The surface that this nanobody covers on its target, a DUF6894 family protein from Phenylobacterium sp., is formed by one face of a helix and the loops beside it. Aliphatic and aromatic side chains lie there among several acidic residues and a few basic ones.

The target sequence is: MPRYFFHGRDGRTFKDDEGTELPDDASARIEAARVLGQLVNEWPSQAWEDDPFQITVTDETGLTVFVLDLAAIAYGVKPPIEPPPAEGSDSPKRGDPP

The starting binder is: QVQLQESGGGLVQAGDSLRLSCAASGRTLGIPNYGWFRQAPGKEREFVAGINVILERAHYADFVKGRFTISRDNVKNTVYLQMNSLKPEDTAVYYCAASSDRDFSSSPEAFDYWGQGTQVTVSS

Predicted structure:
């Protein structure tokens, strides 16, 4: 039975070193959706961040089988006319070194 | 921070079953790893069972040998340890622990949060 590995955001959120035996790629897609659901349940506000959840599924050789991305889109939000200044202030946002 | 409250301990006879509960409250978001440890008098705290809630994977110490099962109720934010076929050697204080690490580890040093413990006593 093939073994699939379910990694969060290229391993940054978590890396699956153990894997799960599943009969086929279709079963792996279902499992990836379940794992994504658990990420959203655990970190619901992160689903709305600039870099939301992604599941990368690999096989035993490390080859990527597929990627599952979460997309969250808010409609009716007007962009600012100018971007607000960065909060926290110490960033070298203007390109000058500190 | 997260607070962990164990319950379900008590005095039982060998061969009996017990179910321990660990209710997690406070800032539980971002805590993917939960575990049960135990400590008998004069011994070091040892890993019993753990669960990663993202991958829904359970981990067991070798001495468990299929007698214990860890599970979680996501709605109640509660982790359970079902202990079957209890032996006098299982007598200990059982602790619930939680870790914000991404990856699961059975090492006690990997766990940031600990409950107060619940006594399990198995008489022969």
């Amino acid at each position: 039975m093939p073994r699939y590995f379910f990694h969060g955001r290229d391993g940054r959120t978590f890396k699956d070193d153990e894997g799960t035996e599943l009969p086929d790629d279709a079963s792996a897609r279902i499992e990836a959706a379940r794992v994504l659901g658990q990420l959203v349940n655990e970190w619901p506000s992160q689903a709305w961040e600039d870099d939301p959840f992604q599941i990368t599924v690999t096989d035993e050789t490390g080859l990527t089988v597929f990627v599952l991305d979460l997309a969250a889109i808010a409609y009716g939000v007007k962009p600012p006319i100018e971007p607000p200044p960065a909060e926290g202030s110490d960033s070298p946002k203007r390109g000058d070194p500190p | 921070q997260v607070q962990l409250q164990e319950s379900g301990g008590g005095l039982v006879q060998a061969g009996d079953s017990l179910r321990l509960s660990c209710a997690a409250s406070g800032r539980t978001l971002g805590i993917p790893n939960y575990g049960w440890f135990r400590q008998a008098p004069g011994k070091e705290r040892e890993f019993v069972a753990g669960i990663n809630v993202i991958l829904e994977r359970a981990h067991y110490a070798d001495f468990v040998k299929g007698r214990f099962t860890i599970s979680r109720d996501n709605v109640k934010n509660t982790v359970y340890l079902q202990m079957n076929s209890l032996k006098p050697e299982d007598t200990a204080v059982y602790y619930c622990a939680a870790s914000s690490d991404r990856d699961f580890s059975s090492s006690p040093e990997a766990f940031d949060y600990w409950g107060q413990g619940t006594q399990v006593t198995v008489s022969s």

Residues are numbered sequentially along each chain, without an antibody numbering scheme. Every complex described here is a computed model, and every binding outcome is a prediction drawn from such models.

At the start, the binder's CDR2 sets Ile54 among target Phe14, Gln38, Leu39, Glu42 and Trp43, while its Glu56 and Arg57 form salt bridges with target Arg34 and Asp16, respectively. CDR1 lies along target Glu42, Trp43 and Pro44, and CDR3 touches target Thr13. Each mutant is made from the best design so far, called the working design, and compared with it.

V53L with R57H versus the working design: equivalent in predicted binding. Binder Leu53 keeps the backbone hydrogen bond to target Gln38. His57 gives up the salt bridge to target Asp16, yet still lies against target Glu18 and Gly19 and hydrogen-bonds to Thr20. The salt bridge therefore seems dispensable in this pairing, although a new bond from binder Asp103 to the backbone of target Lys15 may compensate. Neither swap is kept.

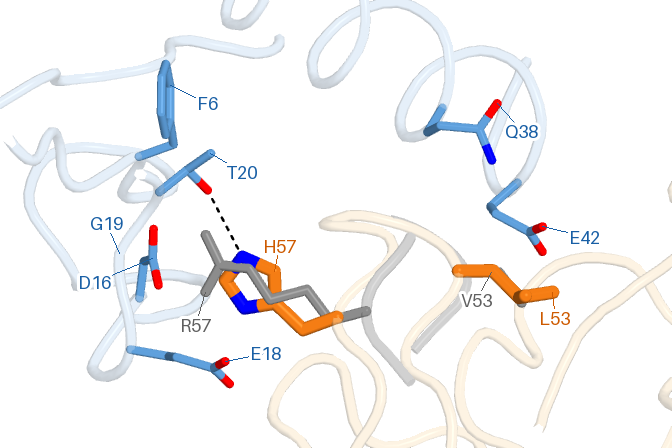
R57H and V53L near target Asp16, Glu18, Thr20 and Gln38, with old side chains in gray, new ones in orange and target residues in blue. Throughout, dashed lines are the polar contacts of just the one model drawn; some don't hold up in repeat predictions, and the text doesn't count them.

With G30R and I31V together, predicted binding stays about where it was. The original residues hydrogen-bond through their backbone to target Glu42. In the mutant the binder shifts: Arg30 forms a salt bridge with target Asp10 and leans on target Trp43, which Val31 only grazes. One set of polar contacts appears to have been traded for another of similar worth, and the working design is unchanged.

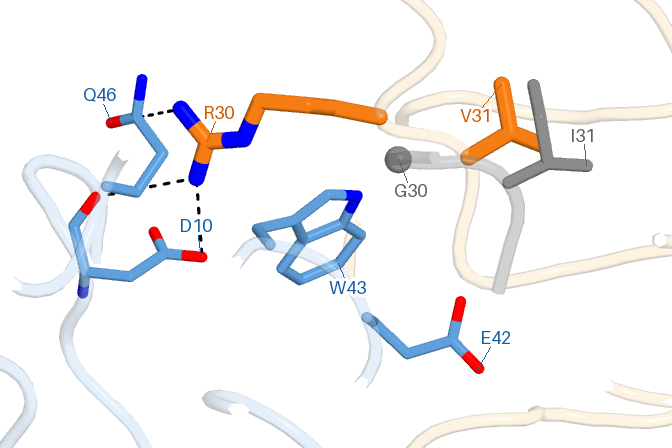
G30R and I31V beside target Asp10, Glu42 and Trp43.

As long as L55K is included, the binder is expected to fall far short of the working design. Binder Leu55 rests against target Phe14, Asp16 and Val35, with its backbone bonded to target Arg34. The lysine mutant cannot be placed reliably, so its contacts are unknown. A likely difficulty is the cost of stripping water from a charged amine in a partly nonpolar site next to an arginine. Leucine stays.

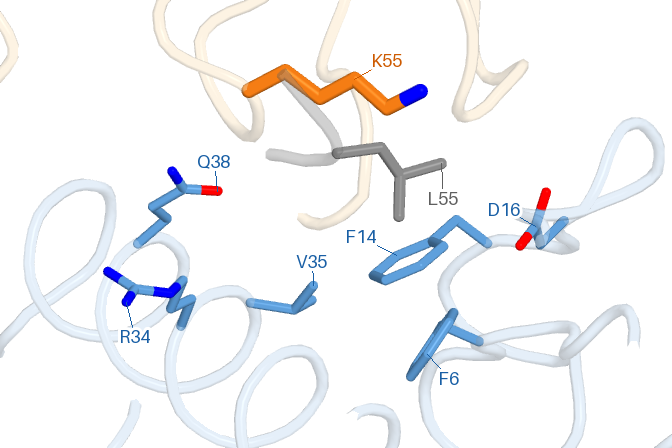
L55K among target Phe14, Asp16, Arg34 and Val35.

In the case of I54A, predicted binding suffers greatly. Binder Ile54 reaches from target Phe14 across to Leu39 and Trp43, and with alanine in its place no dependable binding geometry emerges. A lone methyl group is probably too small to fill this hydrophobic hollow, and the swap is dropped.

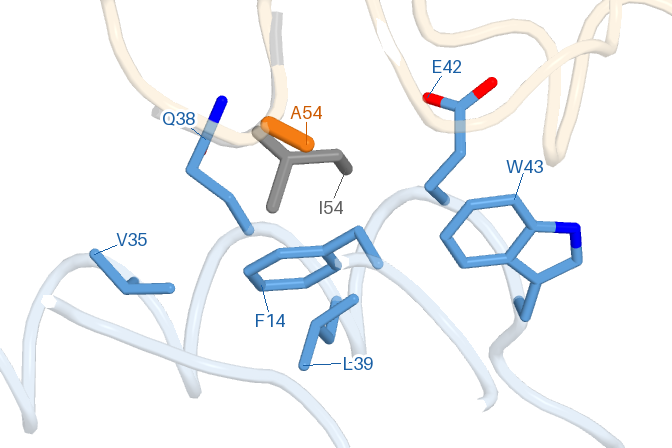
I54A, laid onto the earlier design's pose, with target Phe14, Leu39 and Trp43.

R57V versus the working design: far weaker, by prediction. Binder Arg57 runs along the target loop at Asp16, Glu18, Gly19 and Thr20, whereas the valine mutant has no convincing placement. Histidine was tolerated here alongside V53L, so lost charge alone is an unlikely explanation. Valine more plausibly lacks the reach and hydrogen-bonding ability that arginine and histidine both offer. Arginine is retained.

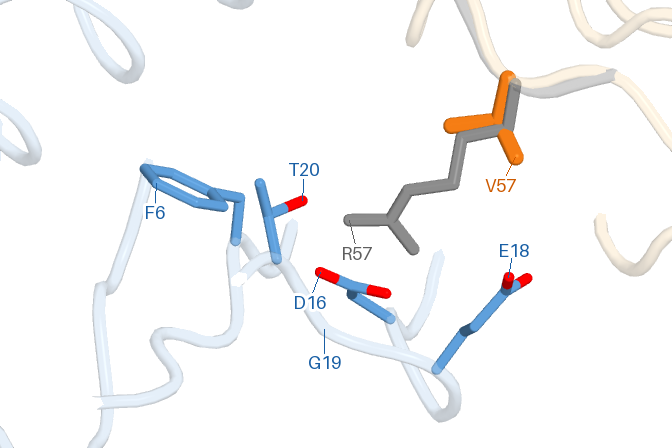
R57V, overlaid on the earlier design's pose, beside target Asp16, Glu18, Gly19 and Thr20.

What happens to predicted binding with V53I is that it goes up. Binder Ile53 preserves the backbone hydrogen bond to target Gln38 and, being one carbon larger, also presses against target Glu42. CDR1 rearranges as well: the backbone of Gly30 leaves target Glu42 for Arg12, and Leu29 moves from target Pro44 to Trp43. The gain may come from the added packing, the resettled loop or both. V53I enters the working design.

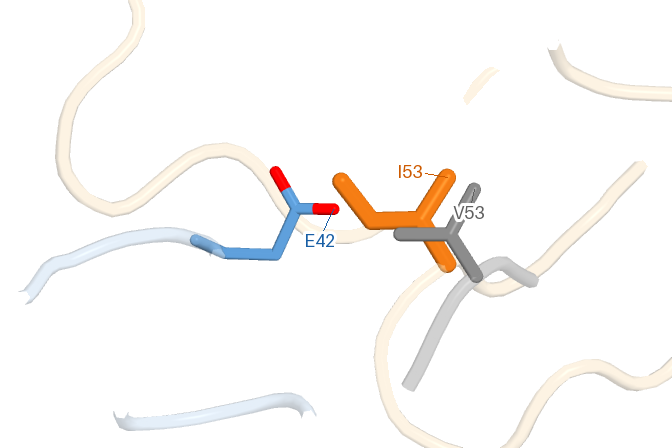
V53I next to target Glu42.

With G30S and R102M included, the binder is predicted to outbind the working design. Ser30 maintains the backbone bond to target Arg12. In the working design, binder Arg102 forms a salt bridge with target Asp10 and touches target Phe14 and Trp43, but it also crowds the like charge of target Arg12. Met102 keeps only the Phe14 contact, and binder Asn74 gains a hydrogen bond to target Asn41. Relief of repulsion could outweigh the lost salt bridge, though the effects of the two swaps cannot be separated. Both are carried forward.

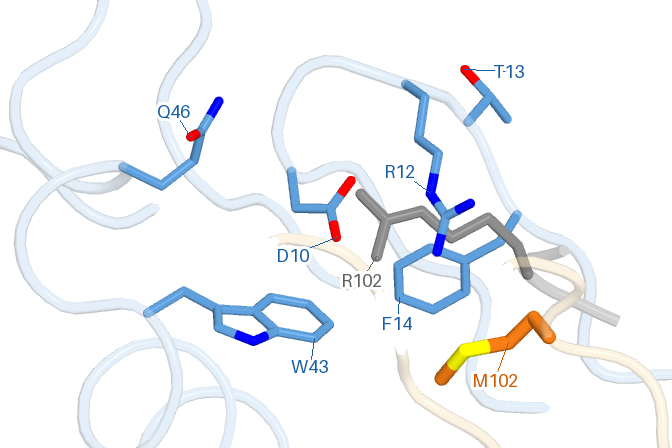
R102M with target Asp10, Arg12, Phe14 and Trp43.

On the matter of I31P, P32Y, A58L and D103S, made together, modelled binding improves. Where binder Pro32 touched only target Trp43, Tyr32 lies against target Asp10, Arg12, Phe14 and Trp43 and hydrogen-bonds to the first two. An aromatic ring tipped with a hydroxyl suits such a mixed patch. Binder Ser103 replaces a carboxylate that sat close to target Asp17 and makes a hydrogen bond to that residue. Pro31 and Leu58 have no lasting contact with the target. The contacts point toward positions 32 and 103, but this mutant isolates neither. All four swaps join the working design.

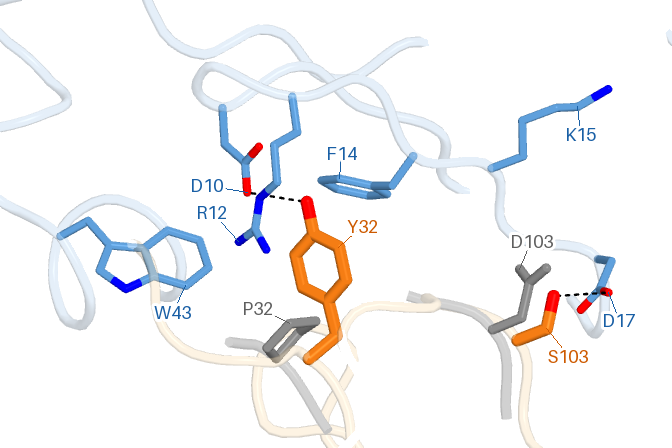
P32Y and D103S with target Asp10, Arg12, Phe14, Asp17 and Trp43.

I54N with S100D versus the working design: much weaker in prediction. Binder Ile54 is now cradled by target Gln38, Leu39, Glu42 and Trp43, while Ser100 merely brushes target Arg12. The mutant yields no trustworthy complex. Putting a polar amide into the hydrophobic hollow is the likelier cause, although the new aspartate may contribute. Both swaps are discarded.

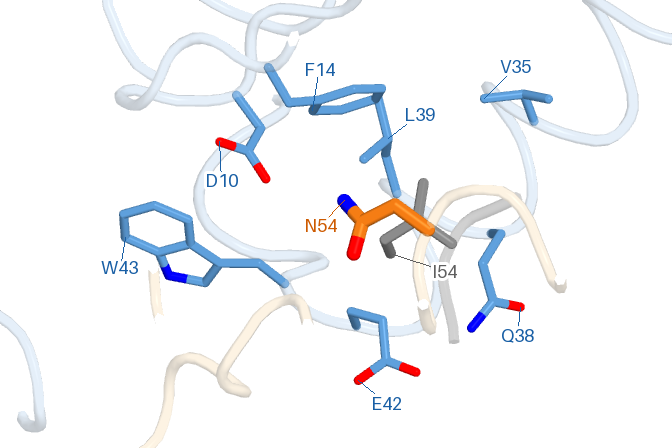
I54N surrounded by target Gln38, Leu39, Glu42 and Trp43.

What happens with F111Y is that computed binding goes down. Neither phenylalanine nor tyrosine at this CDR3 position stays in touch with the target, so direct contacts do not explain the result. Elsewhere, binder Ser30 loses its backbone bond to target Arg12, and Tyr32 loses its packing against target Asp10 and Arg12, which suggests an indirect disturbance of CDR1. Phenylalanine remains.

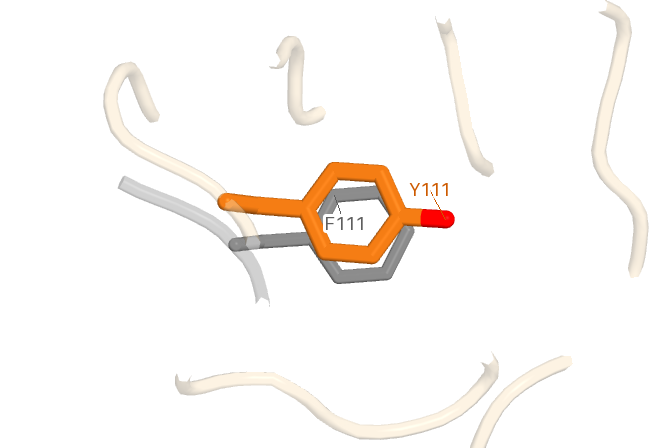
F111Y, with no target residue close enough to be drawn.

As long as it carries L29S and I54S, the binder is expected to underperform the working design by a wide margin. Binder Leu29 covers target Arg12 and Trp43, and Ile54 meets the same tryptophan along with the target helix. With two small polar serines, the binder's position becomes uncertain. Loss of nonpolar surface is a reasonable explanation, though the share of each swap is unknown. Neither is adopted.

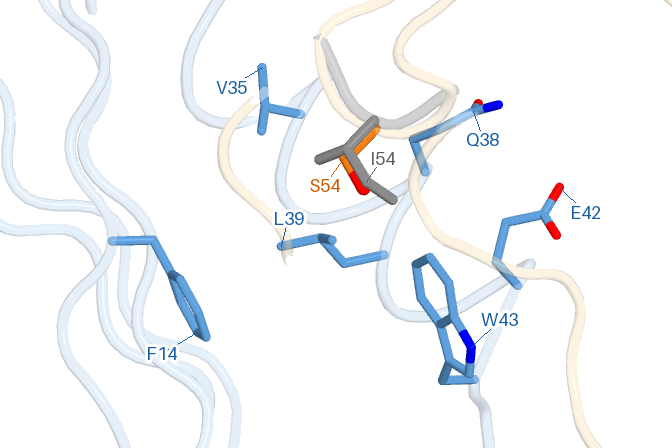
I54S with target Phe14, Leu39, Glu42 and Trp43.

As for Y32R with I53Q, predicted binding suffers badly. Binder Arg32 forms salt bridges with target Asp10 and Glu42, but it sits near the positive target Arg12 and abandons the tyrosine's contacts with target Phe14 and Trp43. Gln53 retains the backbone bond to target Gln38 without the packing against Glu42, and the binder's framework Arg72 loses its own salt bridge to that glutamate. The new ion pairs apparently cannot repay these combined losses, and the working design stands.

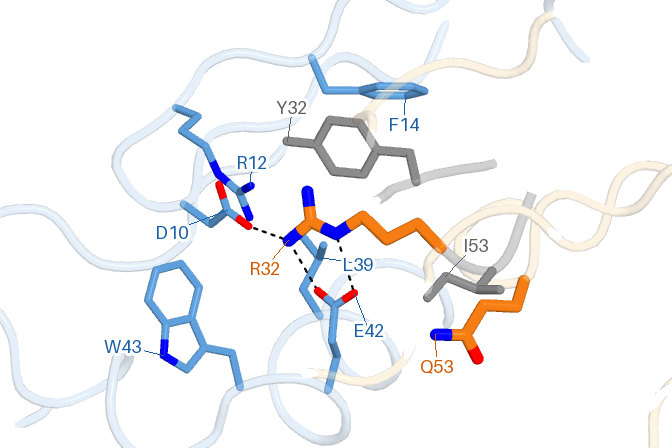
Y32R and I53Q near target Asp10, Arg12, Phe14, Glu42 and Trp43.

Y32H versus the working design: weaker, as modelled. Binder His32 still hydrogen-bonds to target Asp10 and rests on target Phe14 and Trp43. It loses the hydrogen bond to target Arg12, along with the packing against both Asp10 and Arg12. Because this swap comes alone, it suggests that the longer reach of tyrosine toward the charged pair has value of its own. Tyrosine is kept.

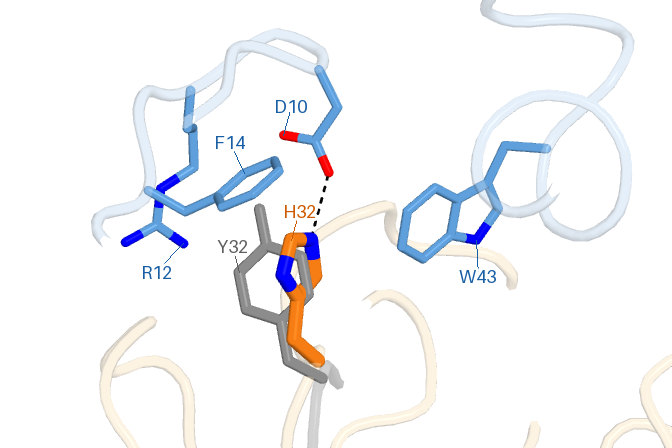
Y32H facing target Asp10, Arg12, Phe14 and Trp43.

When L29F, S30Q, Y32I and R57D are combined, predicted binding goes down steeply. Binder Phe29 holds target Arg12 but loses Trp43, Gln30 lacks the backbone bond to target Arg12, and Ile32 keeps only the contacts with target Phe14 and Trp43. Binder Asp57 disengages, as might be expected of a carboxylate facing target Asp16 and Glu18. The whole binder shifts, and its Met102 takes over contacts with target Asp16 and Val35 from Leu55. No single swap can be blamed, and none is retained.

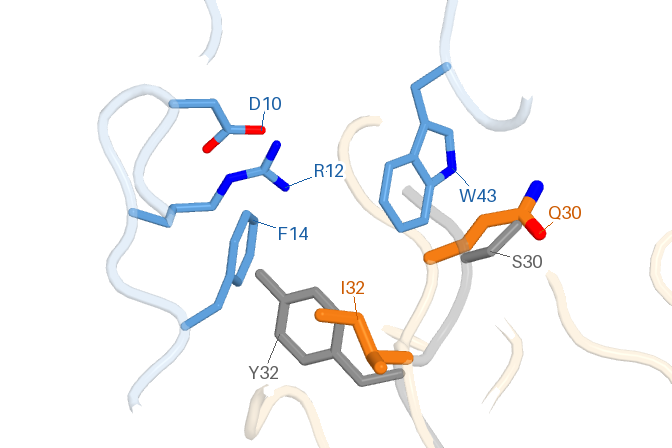
Y32I and S30Q beside target Asp10, Arg12, Phe14 and Trp43.

As long as S30W is included, the binder is predicted to track the working design closely. Like serine, Trp30 bonds through its backbone to target Arg12 and touches target Trp43. The much larger side chain finds no new partner, which fits a position that acts mainly through its main chain. Serine stays in place.

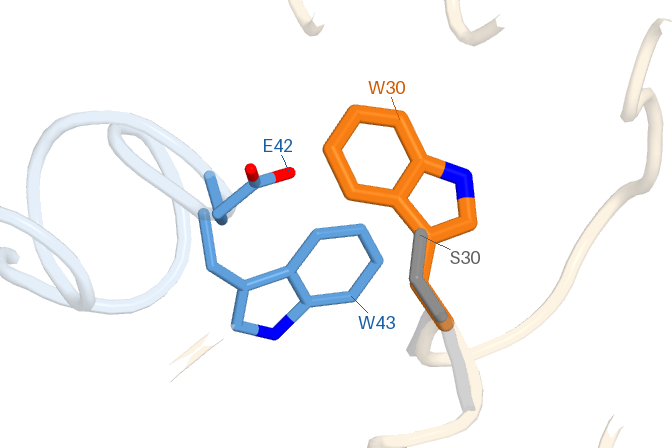
S30W near target Glu42 and Trp43.

On the matter of Y32D with E56Y, computed binding suffers severely. Binder Asp32 makes only glancing contact with target Phe14, and the tyrosine's hydrogen bonds are gone. Tyr56 has no stable partner, whereas Glu56 lay against target Arg34 and paired with its charge. Binder Leu29 and Ser30 also let go of target Arg12. Two separate parts of the interface are disrupted at once, and either could account for much of the decline. The swaps are set aside.

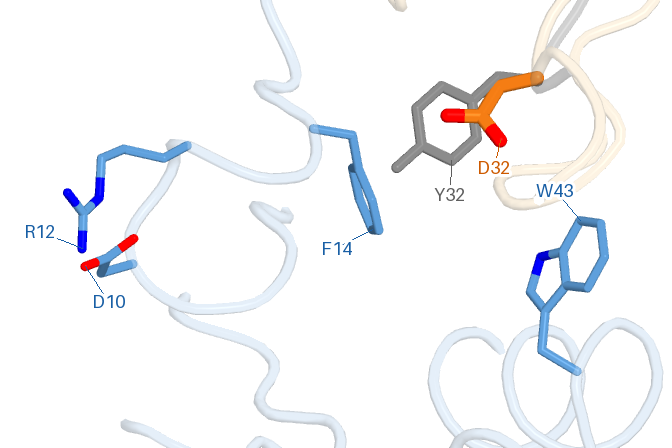
Y32D with target Asp10, Arg12, Phe14 and Trp43.

I54L versus the working design: far weaker in predicted binding. Binder Leu54 still touches target Gln38 and Leu39, but it exchanges target Glu42 and Trp43 for Phe14 and Val35 and adds a backbone bond to Arg34. Meanwhile binder Ile53 comes off target Glu42, and Tyr32 trades packing against target Arg12 for Leu39. Leucine and isoleucine are isomers, so the difference probably lies in shape: moving the branch one carbon outward seems to unsettle the surrounding fit. Isoleucine is retained.

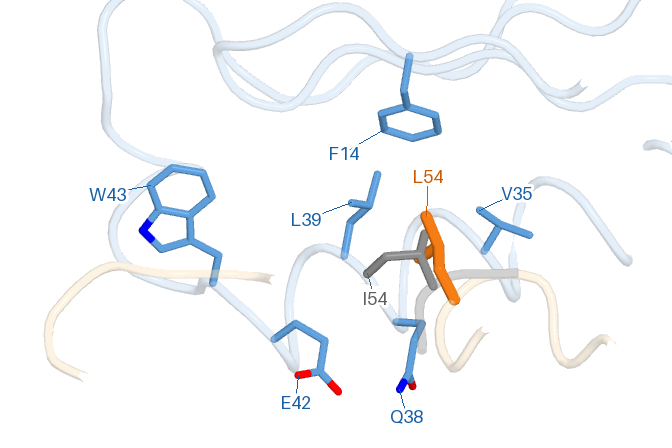
I54L among target Phe14, Val35, Gln38, Leu39, Glu42 and Trp43.

What happens to modelled binding with I54V is that it more or less stays put. Binder Val54 no longer reaches target Gln38 or Glu42 but remains seated on Leu39 and Trp43. Like isoleucine, and unlike leucine or alanine, valine branches at its beta carbon, which suggests that this shape matters more than the extra carbon. The working design keeps Ile54.

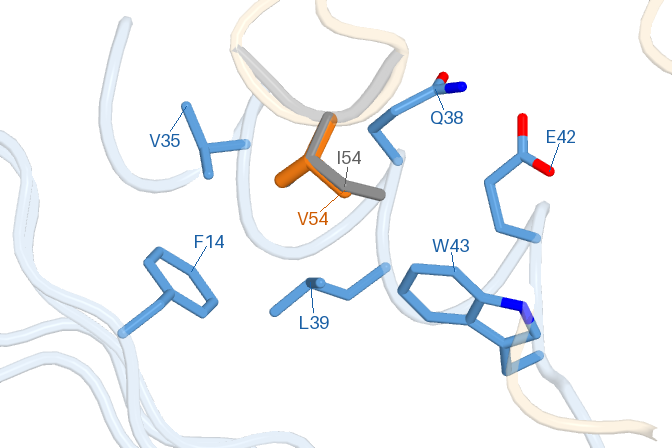
I54V with target Gln38, Leu39, Glu42 and Trp43.

The best design overall thus carries G30S, I31P, P32Y, V53I, A58L, R102M and D103S. It is predicted to bind far better than the starting nanobody, and its interface is modelled with confidence.

Its sequence is: QVQLQESGGGLVQAGDSLRLSCAASGRTLSPYNYGWFRQAPGKEREFVAGINIILERLHYADFVKGRFTISRDNVKNTVYLQMNSLKPEDTAVYYCAASSDMSFSSSPEAFDYWGQGTQVTVSS

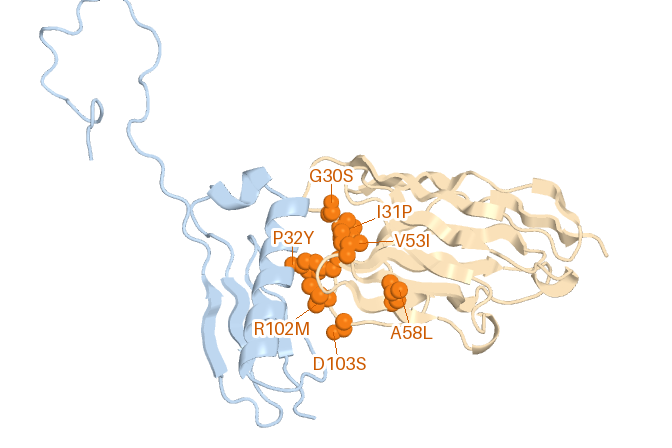
The whole final complex, with the target in pale blue, the binder in pale orange and the side chains that differ from the start as orange spheres.

Against this target, the predictions favor a binder anchored through CDR2. Position 54 calls for a beta-branched hydrophobic residue, isoleucine or valine, seated on target Leu39 and Trp43. It is best flanked by isoleucine at 53, against target Glu42, and leucine at 55, against target Val35. Position 57 suits a side chain with the reach and polarity to follow the acidic target loop to Thr20, such as arginine or, apparently, histidine. Around these, binder Glu56, His59 and Arg72 pair with target Arg34, Glu18 and Glu42, respectively, although none was tested alone.

In CDR1, the models favor tyrosine at 32, whose ring meets target Phe14 and Trp43 while it hydrogen-bonds to target Asp10 and Arg12. Binder Leu29 adds cover to the same patch, and position 30 accepts small or large side chains. In CDR3, the favored combinations place uncharged methionine at 102 and serine at 103, where like charges had faced target Arg12 and Asp17.

The predictions argue against a tiny, polar or differently branched residue at binder position 54, lysine at 55, a short nonpolar or probably an acidic residue at 57, and replacing the tyrosine at 32. They also favor leaving binder Phe111 as it is, even though it makes no steady contact with the target.